Variants of an antibody Fv modelled against ribonuclease VapC

The target was ribonuclease VapC from Pseudonocardiaceae. The modelled site lay mainly on helices, with a few adjoining loop residues.

Target sequence: MIESVVDSSAILELFTAAQPSRGLRTRFLASGNAAPALLDAEVAHVLRRMARRGELSEQDAHDTLMDIRDSPISRSPHQPLVPRVWELRGSVTAYDAMYIALAEALDVPLLTCDAKLAGSNGHNAKIELFAQD

Starting Fv: VH: QVQLVQSGAEVKKPGSSVKVSCKASGGTSKVRRIHWVRQAPGQGLEWMGGIWFRILYADYNQRFKGRVTITADESTSTAYMELSSLRSEDTAVYYCARVVYAPNDNKVFLYWGQGTLVTVSS VL: DIVMTQTPLSLSVTPGQPASISCRSSQSLLSITGVNLLHWYLQKPGQSPQLLIYFASTRASGVPDRFSGSGSGTDFTLKISRVEAEDVGVYYCMQDFQKPYTFGQGTKLEIK

Predicted complex (target, then binder):
């Protein structure tokens, strides 16, 4: 049963932080998690940047991306979410709106480490903010 | 180089539990994922489940869900497999195996532990 | 569950002769990117399994070139061009296309 949506910041905290938020890990393990398929592209982009900045080796970035690919996160297609994403265009980016729209559709909280997303308005998603490492 | 060293053989009674450890050592790469595979005497290999060390999520073959618990300690690079309510048909060698990703490749079970014989008898 | 069926289950081979082992899956193991998620392991007597071939046809590091894998979709073959004494053991095919990951029953190779 899916009980939360997770964004890329939450997933990257779990997989890359030196000391991941224990609250986030506990929350993630408590039940099933979903994300828009976009998650994988965003994670790949961030991991590439982390490797370029020397924060991870190239091998560690690659292996982390594969771990996230295989992790127990249910990926949802974007097509059903597009109308709601468009409605939210005045309040949040389309990228954030994909996660918000999915959380609204599933009627579950959105887990994030991004304070800007957690402070967003103009939507009905319950957002839970976790501290970053 | 990379070694997976498992705990020693055990003799157990029906209805009891066993906990097998698997410690990764050697090499420069941190262990990321460990899987457990068992082999009953004279039989083939059976995947039991696996664990992501980073998030401590365990995934199970449904045949064992409810009796098997897979855990890990990232700080010691050690995975554990506990099987409860033991029966005589659980007599087997239990292996741990480490997942490796190669560039352009999917996952493979490249490194295997030496195996742990668990004998269930009265 | 994906059923993996190996034939033969036992094989006696004169040294220097070829050997061939078949593995059939109950559904296609071909991924959307054109990779077959089918692997071969050898378990030598008294040892843990060791990776021999991955992605149906790619030899693992250190595996002699007398071993080759072929096939796609549901039908796969492991060939040994000239069997040597060190090749004795049980050969398993394995799929990681979907959970639960499953192995074939094994093919025991013996020297005649």

All structures and binding outcomes were predicted by computation, and none was measured. Residues were numbered sequentially along each chain. Each mutant was made from, and compared with, the best design so far, called the incumbent.

The mutant bearing heavy-chain R32H was predicted to engage the target less tightly than the incumbent. In CDR-H1, the arginine had formed salt bridges with target D60, D63 and D67 and a hydrogen bond with T64. Histidine still lay against D63 and D67 and hydrogen-bonded to the latter, but this shorter, mostly neutral side chain probably matched the acidic cluster less well.

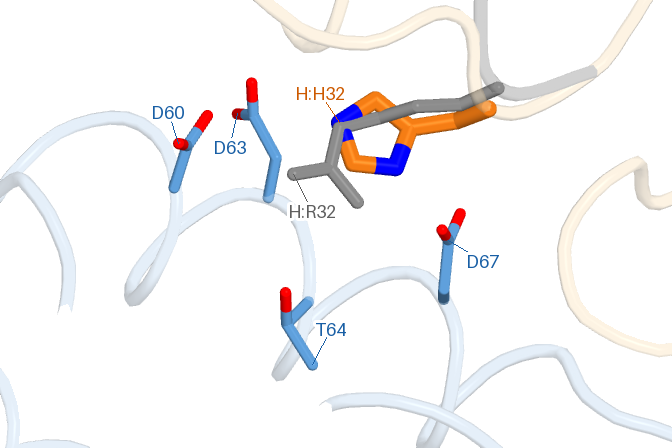
Heavy-chain R32H is shown with the old side chain in gray, the new one in orange, and target D60, D63, T64 and D67 in blue. In every panel, a dashed line is a polar contact in that particular model; the text goes by what most predictions agree on, which may be fewer bonds.

For the heavy-chain R54T mutant, predicted binding deteriorated. This CDR-H2 arginine had hydrogen-bonded to the backbone of target F15 and A17 and rested against F15 and P20. Threonine kept only a backbone hydrogen bond to target R25, and was presumably too short to reach the other partners.

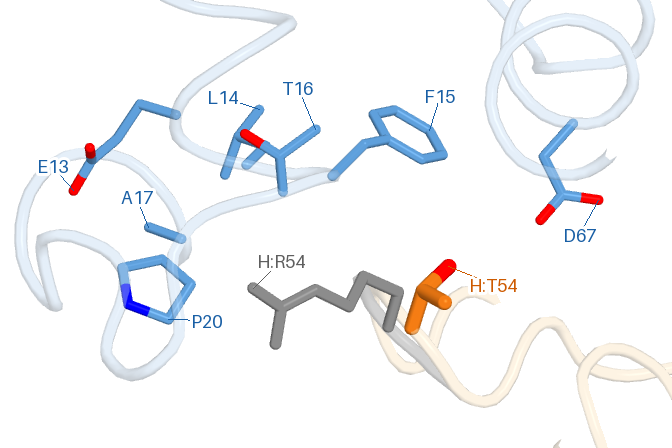
Heavy-chain R54T is shown with target residues including F15, A17 and P20.

Heavy-chain R54Y lowered the computed affinity. Tyrosine likewise retained only the backbone bond to target R25, and new contacts with R25 from heavy-chain L56 and E74 did not compensate. Bulk alone apparently could not replace the arginine's guanidinium group, which is well suited to donating hydrogen bonds to backbone carbonyls.

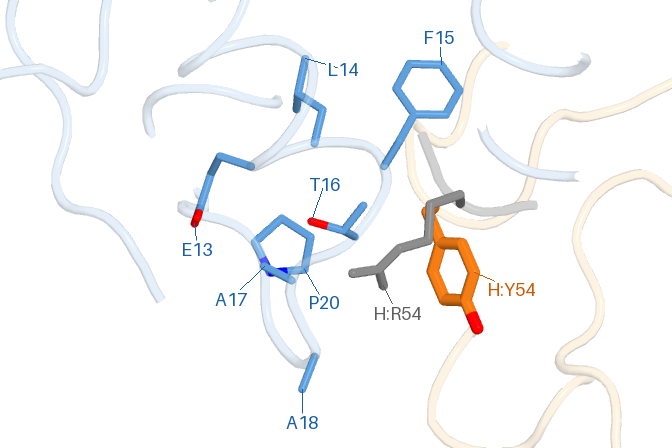
Heavy-chain R54Y is shown with target E13 through A18 and P20.

With heavy-chain R32G and Y101L together, predicted binding suffered greatly. Glycine removed the arginine facing the acidic cluster, while leucine replaced a CDR-H3 tyrosine that had lain against target D63 and M66 and hydrogen-bonded to D67 and D70. The complex could not be modelled reliably, so the new contacts were unknown, and the cost could not be divided between the changes.

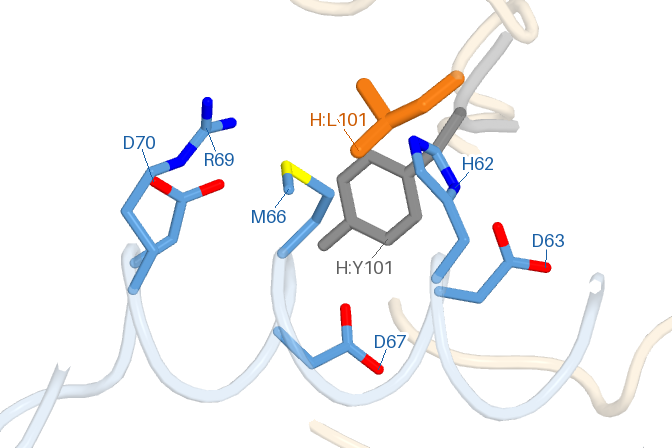
Heavy-chain Y101L is shown with target residues including D63, M66, D67 and D70.

Introducing heavy-chain R32T and W52R made the Fv a far looser predicted partner. The CDR-H2 tryptophan had contacted target D70 and S71 and donated a hydrogen bond to the backbone of D67. No dependable binding arrangement emerged for the mutant. An arginine at position 52 evidently did not make up for the one removed from position 32.

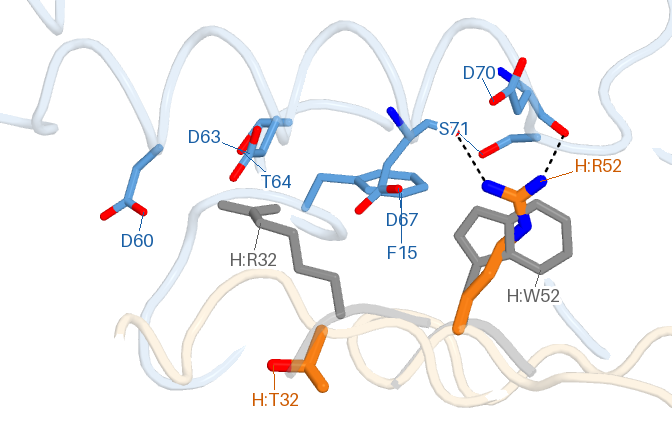
Heavy-chain R32T and W52R are shown with target residues including F15, D60, D63, D67 and D70.

With heavy-chain R32Y and R33S included, the Fv was predicted to underperform the incumbent by a wide margin. R33 had formed a salt bridge with target D70, so the pair stripped adjacent positive charges from the loop facing the acidic helix. That loss was a plausible cause, although the mutant's placement on the target was too uncertain to interpret.

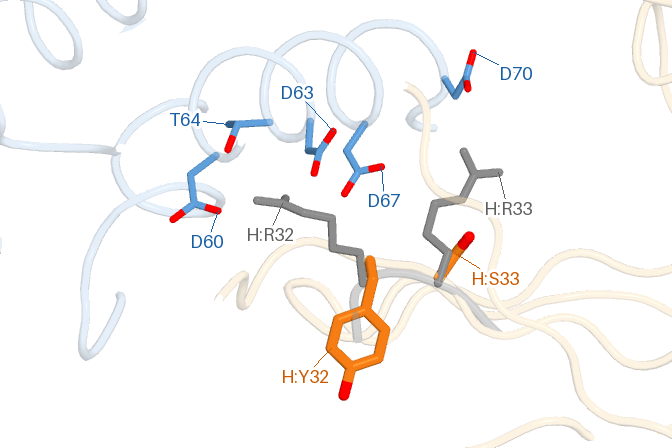
Heavy-chain R32Y and R33S are shown with target D60, D63, T64, D67 and D70.

The mutant bearing heavy-chain A102Q was expected to engage the target about as tightly as the incumbent. This CDR-H3 alanine had only grazed target H62, and glutamine found no lasting partner, suggesting a peripheral position. The starting design remained the incumbent.

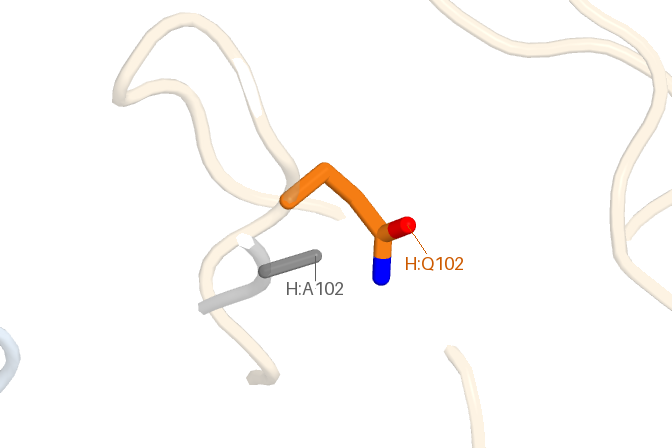
Heavy-chain A102Q is shown with no target residue near enough to be drawn.

For the heavy-chain I55F mutant, modelled binding deteriorated sharply. Isoleucine in CDR-H2 had rested against target F15, whereas phenylalanine touched F28 and L29 as well. Elsewhere, heavy-chain N106 lost its hydrogen bond to target R69. These contacts did not explain so large a decline, though the rigid ring may have crowded the hydrophobic patch.

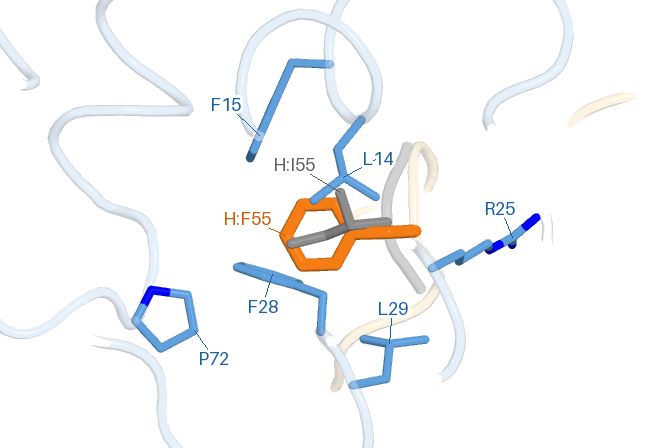
Heavy-chain I55F is shown with target residues including L14, F15, F28 and L29.

Heavy-chain W52M raised the computed affinity and was carried forward. Methionine gave up the tryptophan's hydrogen bond to the target D67 backbone and its contact with S71, and settled against F15, D67 and D70. Heavy-chain I55 now reached target F28. Heavy-chain K107 gained a salt bridge with target D70 while approaching the like-charged R69, which lost its bond to heavy-chain N106. A slimmer, flexible side chain may have let the surrounding residues seat better.

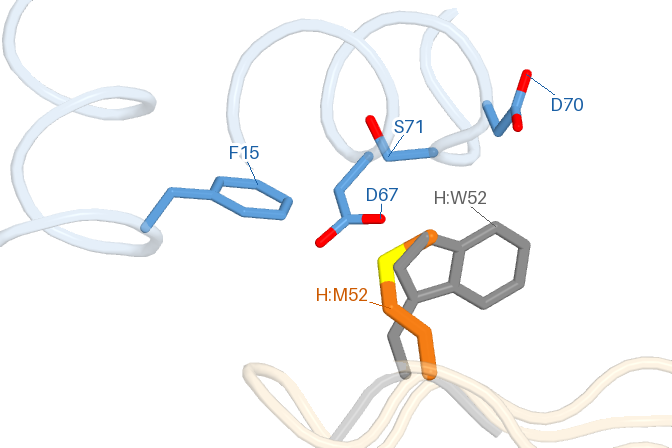
Heavy-chain W52M is shown with target F15, D67, D70 and S71.

With heavy-chain R33Q and light-chain S31T together, predicted binding improved, and both changes entered the incumbent. Glutamine replaced the salt bridge to target D70 with a hydrogen bond. Heavy-chain K30 gained a salt bridge with target D60, heavy-chain M52 reached target S71, and heavy-chain K107 no longer sat close to target R69. With K107 already pairing with D70, a neutral donor may have sufficed at position 33. Light-chain position 31, in CDR-L1, made no persistent target contact before or after, but neither change was tested alone.

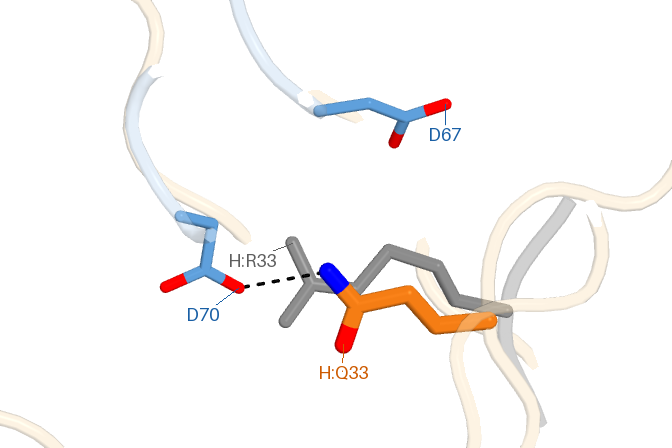
Heavy-chain R33Q is shown with target D67 and D70.

Introducing heavy-chain M52H made the Fv a looser predicted partner. Histidine touched and hydrogen-bonded to target D70 but lost the methionine's contacts with F15, D67 and S71. Heavy-chain I55 also parted from target F28. Pliable nonpolar packing seemed to be worth more here than an added polar bond.

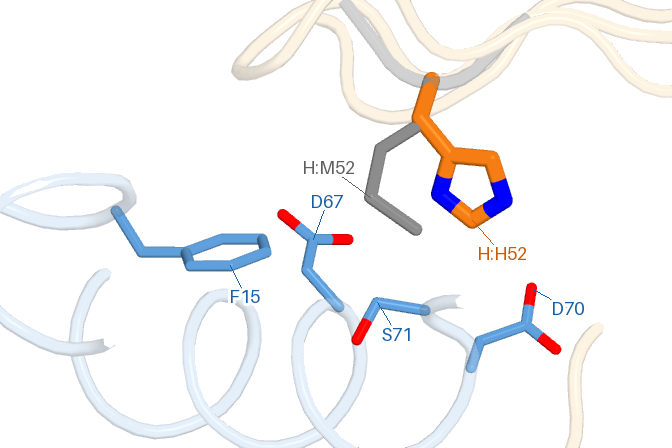
Heavy-chain M52H is shown with target F15, D67, D70 and S71.

With heavy-chain L56R and Y57V included, the Fv was predicted to fall far short of the incumbent. In CDR-H2, the leucine had only brushed target R25 and L29, and arginine now placed a positive charge beside R25. Valine kept the tyrosine's contacts with target L29 and P72, though with a smaller side chain, and heavy-chain I55 lost touch with target F28. Repulsion and poorer packing could both have contributed.

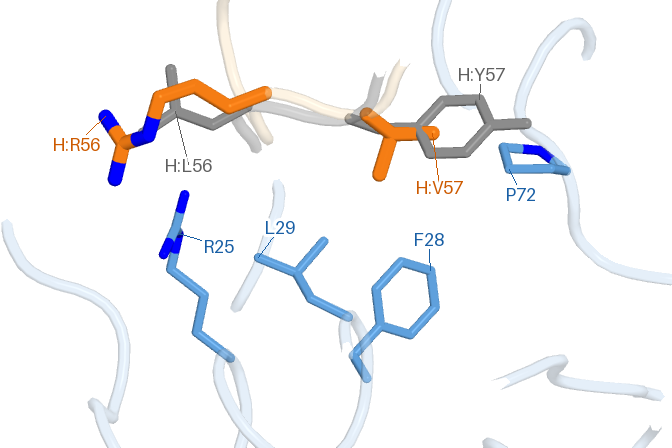
Heavy-chain L56R and Y57V are shown with target R25, F28, L29 and P72.

The mutant bearing heavy-chain D105G was predicted to engage the target more tightly, and it became the incumbent. The CDR-H3 aspartate had hydrogen-bonded to target H62 and lain against H62 and M66. Glycine kept only the backbone hydrogen bond to target R69, but the backbone of heavy-chain P103 now bonded to target H62. Glycine's flexibility, or the removal of a negative charge near an acidic helix, may have outweighed the lost contacts and the return of heavy-chain K107 toward target R69.

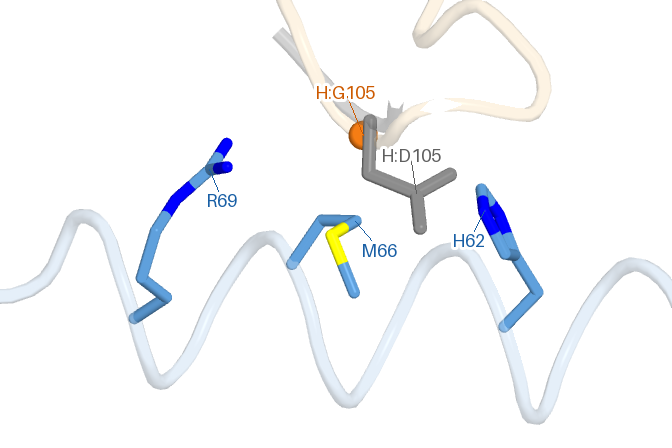
Heavy-chain D105G is shown with target H62, M66 and R69.

For the mutant combining heavy-chain R32K and Y57D, computed binding deteriorated. Lysine touched target D63 but formed none of the arginine's salt bridges, and heavy-chain K30 lost its own to target D60. Aspartate still met target L29 and P72, setting a charge against nonpolar side chains. Positive charge alone thus seemed insufficient at position 32, although the effects of the two changes were not separated.

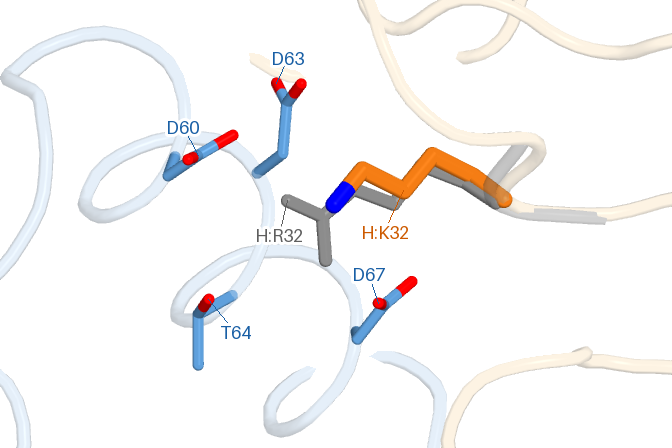
Heavy-chain R32K is shown with target D60, D63, T64 and D67.

Heavy-chain Q33H left the predicted affinity about the same and was not retained. Histidine hydrogen-bonded to target D67 where glutamine had bonded to D70. Heavy-chain Y101 gained hydrogen bonds to target D70 and the D67 backbone, while heavy-chain K30 lost its salt bridge with target D60, so gains and losses may have cancelled.

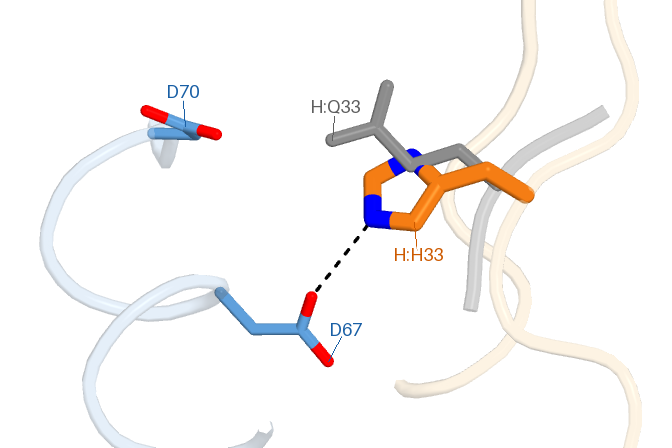
Heavy-chain Q33H is shown with target D67 and D70.

The best design overall carried heavy-chain R33Q, W52M and D105G with light-chain S31T. Its predicted binding was far better than that of the starting Fv, and its interface was modelled with confidence.

Final Fv: VH: QVQLVQSGAEVKKPGSSVKVSCKASGGTSKVRQIHWVRQAPGQGLEWMGGIMFRILYADYNQRFKGRVTITADESTSTAYMELSSLRSEDTAVYYCARVVYAPNGNKVFLYWGQGTLVTVSS VL: DIVMTQTPLSLSVTPGQPASISCRSSQSLLTITGVNLLHWYLQKPGQSPQLLIYFASTRASGVPDRFSGSGSGTDFTLKISRVEAEDVGVYYCMQDFQKPYTFGQGTKLEIK

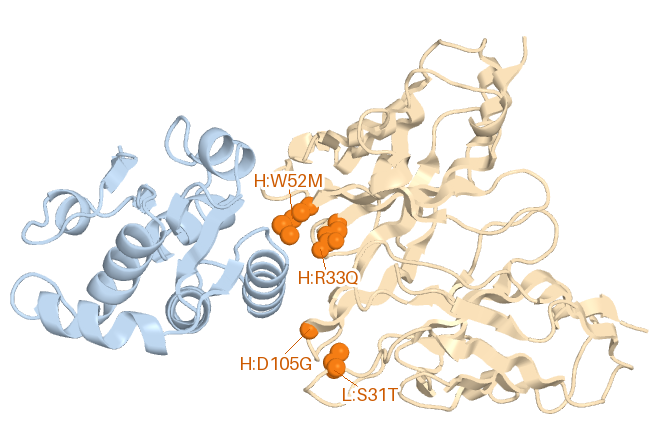
The final complex is shown with the target in pale blue, the binder in pale orange, and side chains that differ from the start as orange spheres.

The predictions favored a binder whose heavy chain served both an acidic helix and a hydrophobic patch. On the helix, they favored arginine at heavy-chain position 32 to span target D60, D63 and D67, supported in the final model by heavy-chain K30, Y101 and K107. Glutamine and histidine served about equally as hydrogen-bonding residues at heavy-chain position 33, and glycine was preferred to aspartate at 105. Around target F15, F28 and L29, the favored heavy chain had flexible methionine at 52, arginine at 54 to reach the target backbone, isoleucine at 55, and tyrosine at 57, although the last was only ever replaced alongside another change.

The predictions disfavored replacing heavy-chain R32 or R54, placing tryptophan or histidine at 52, and enlarging 55 to phenylalanine. They also went against paired changes that set a positive charge beside target R25 or a negative one against target L29 and P72.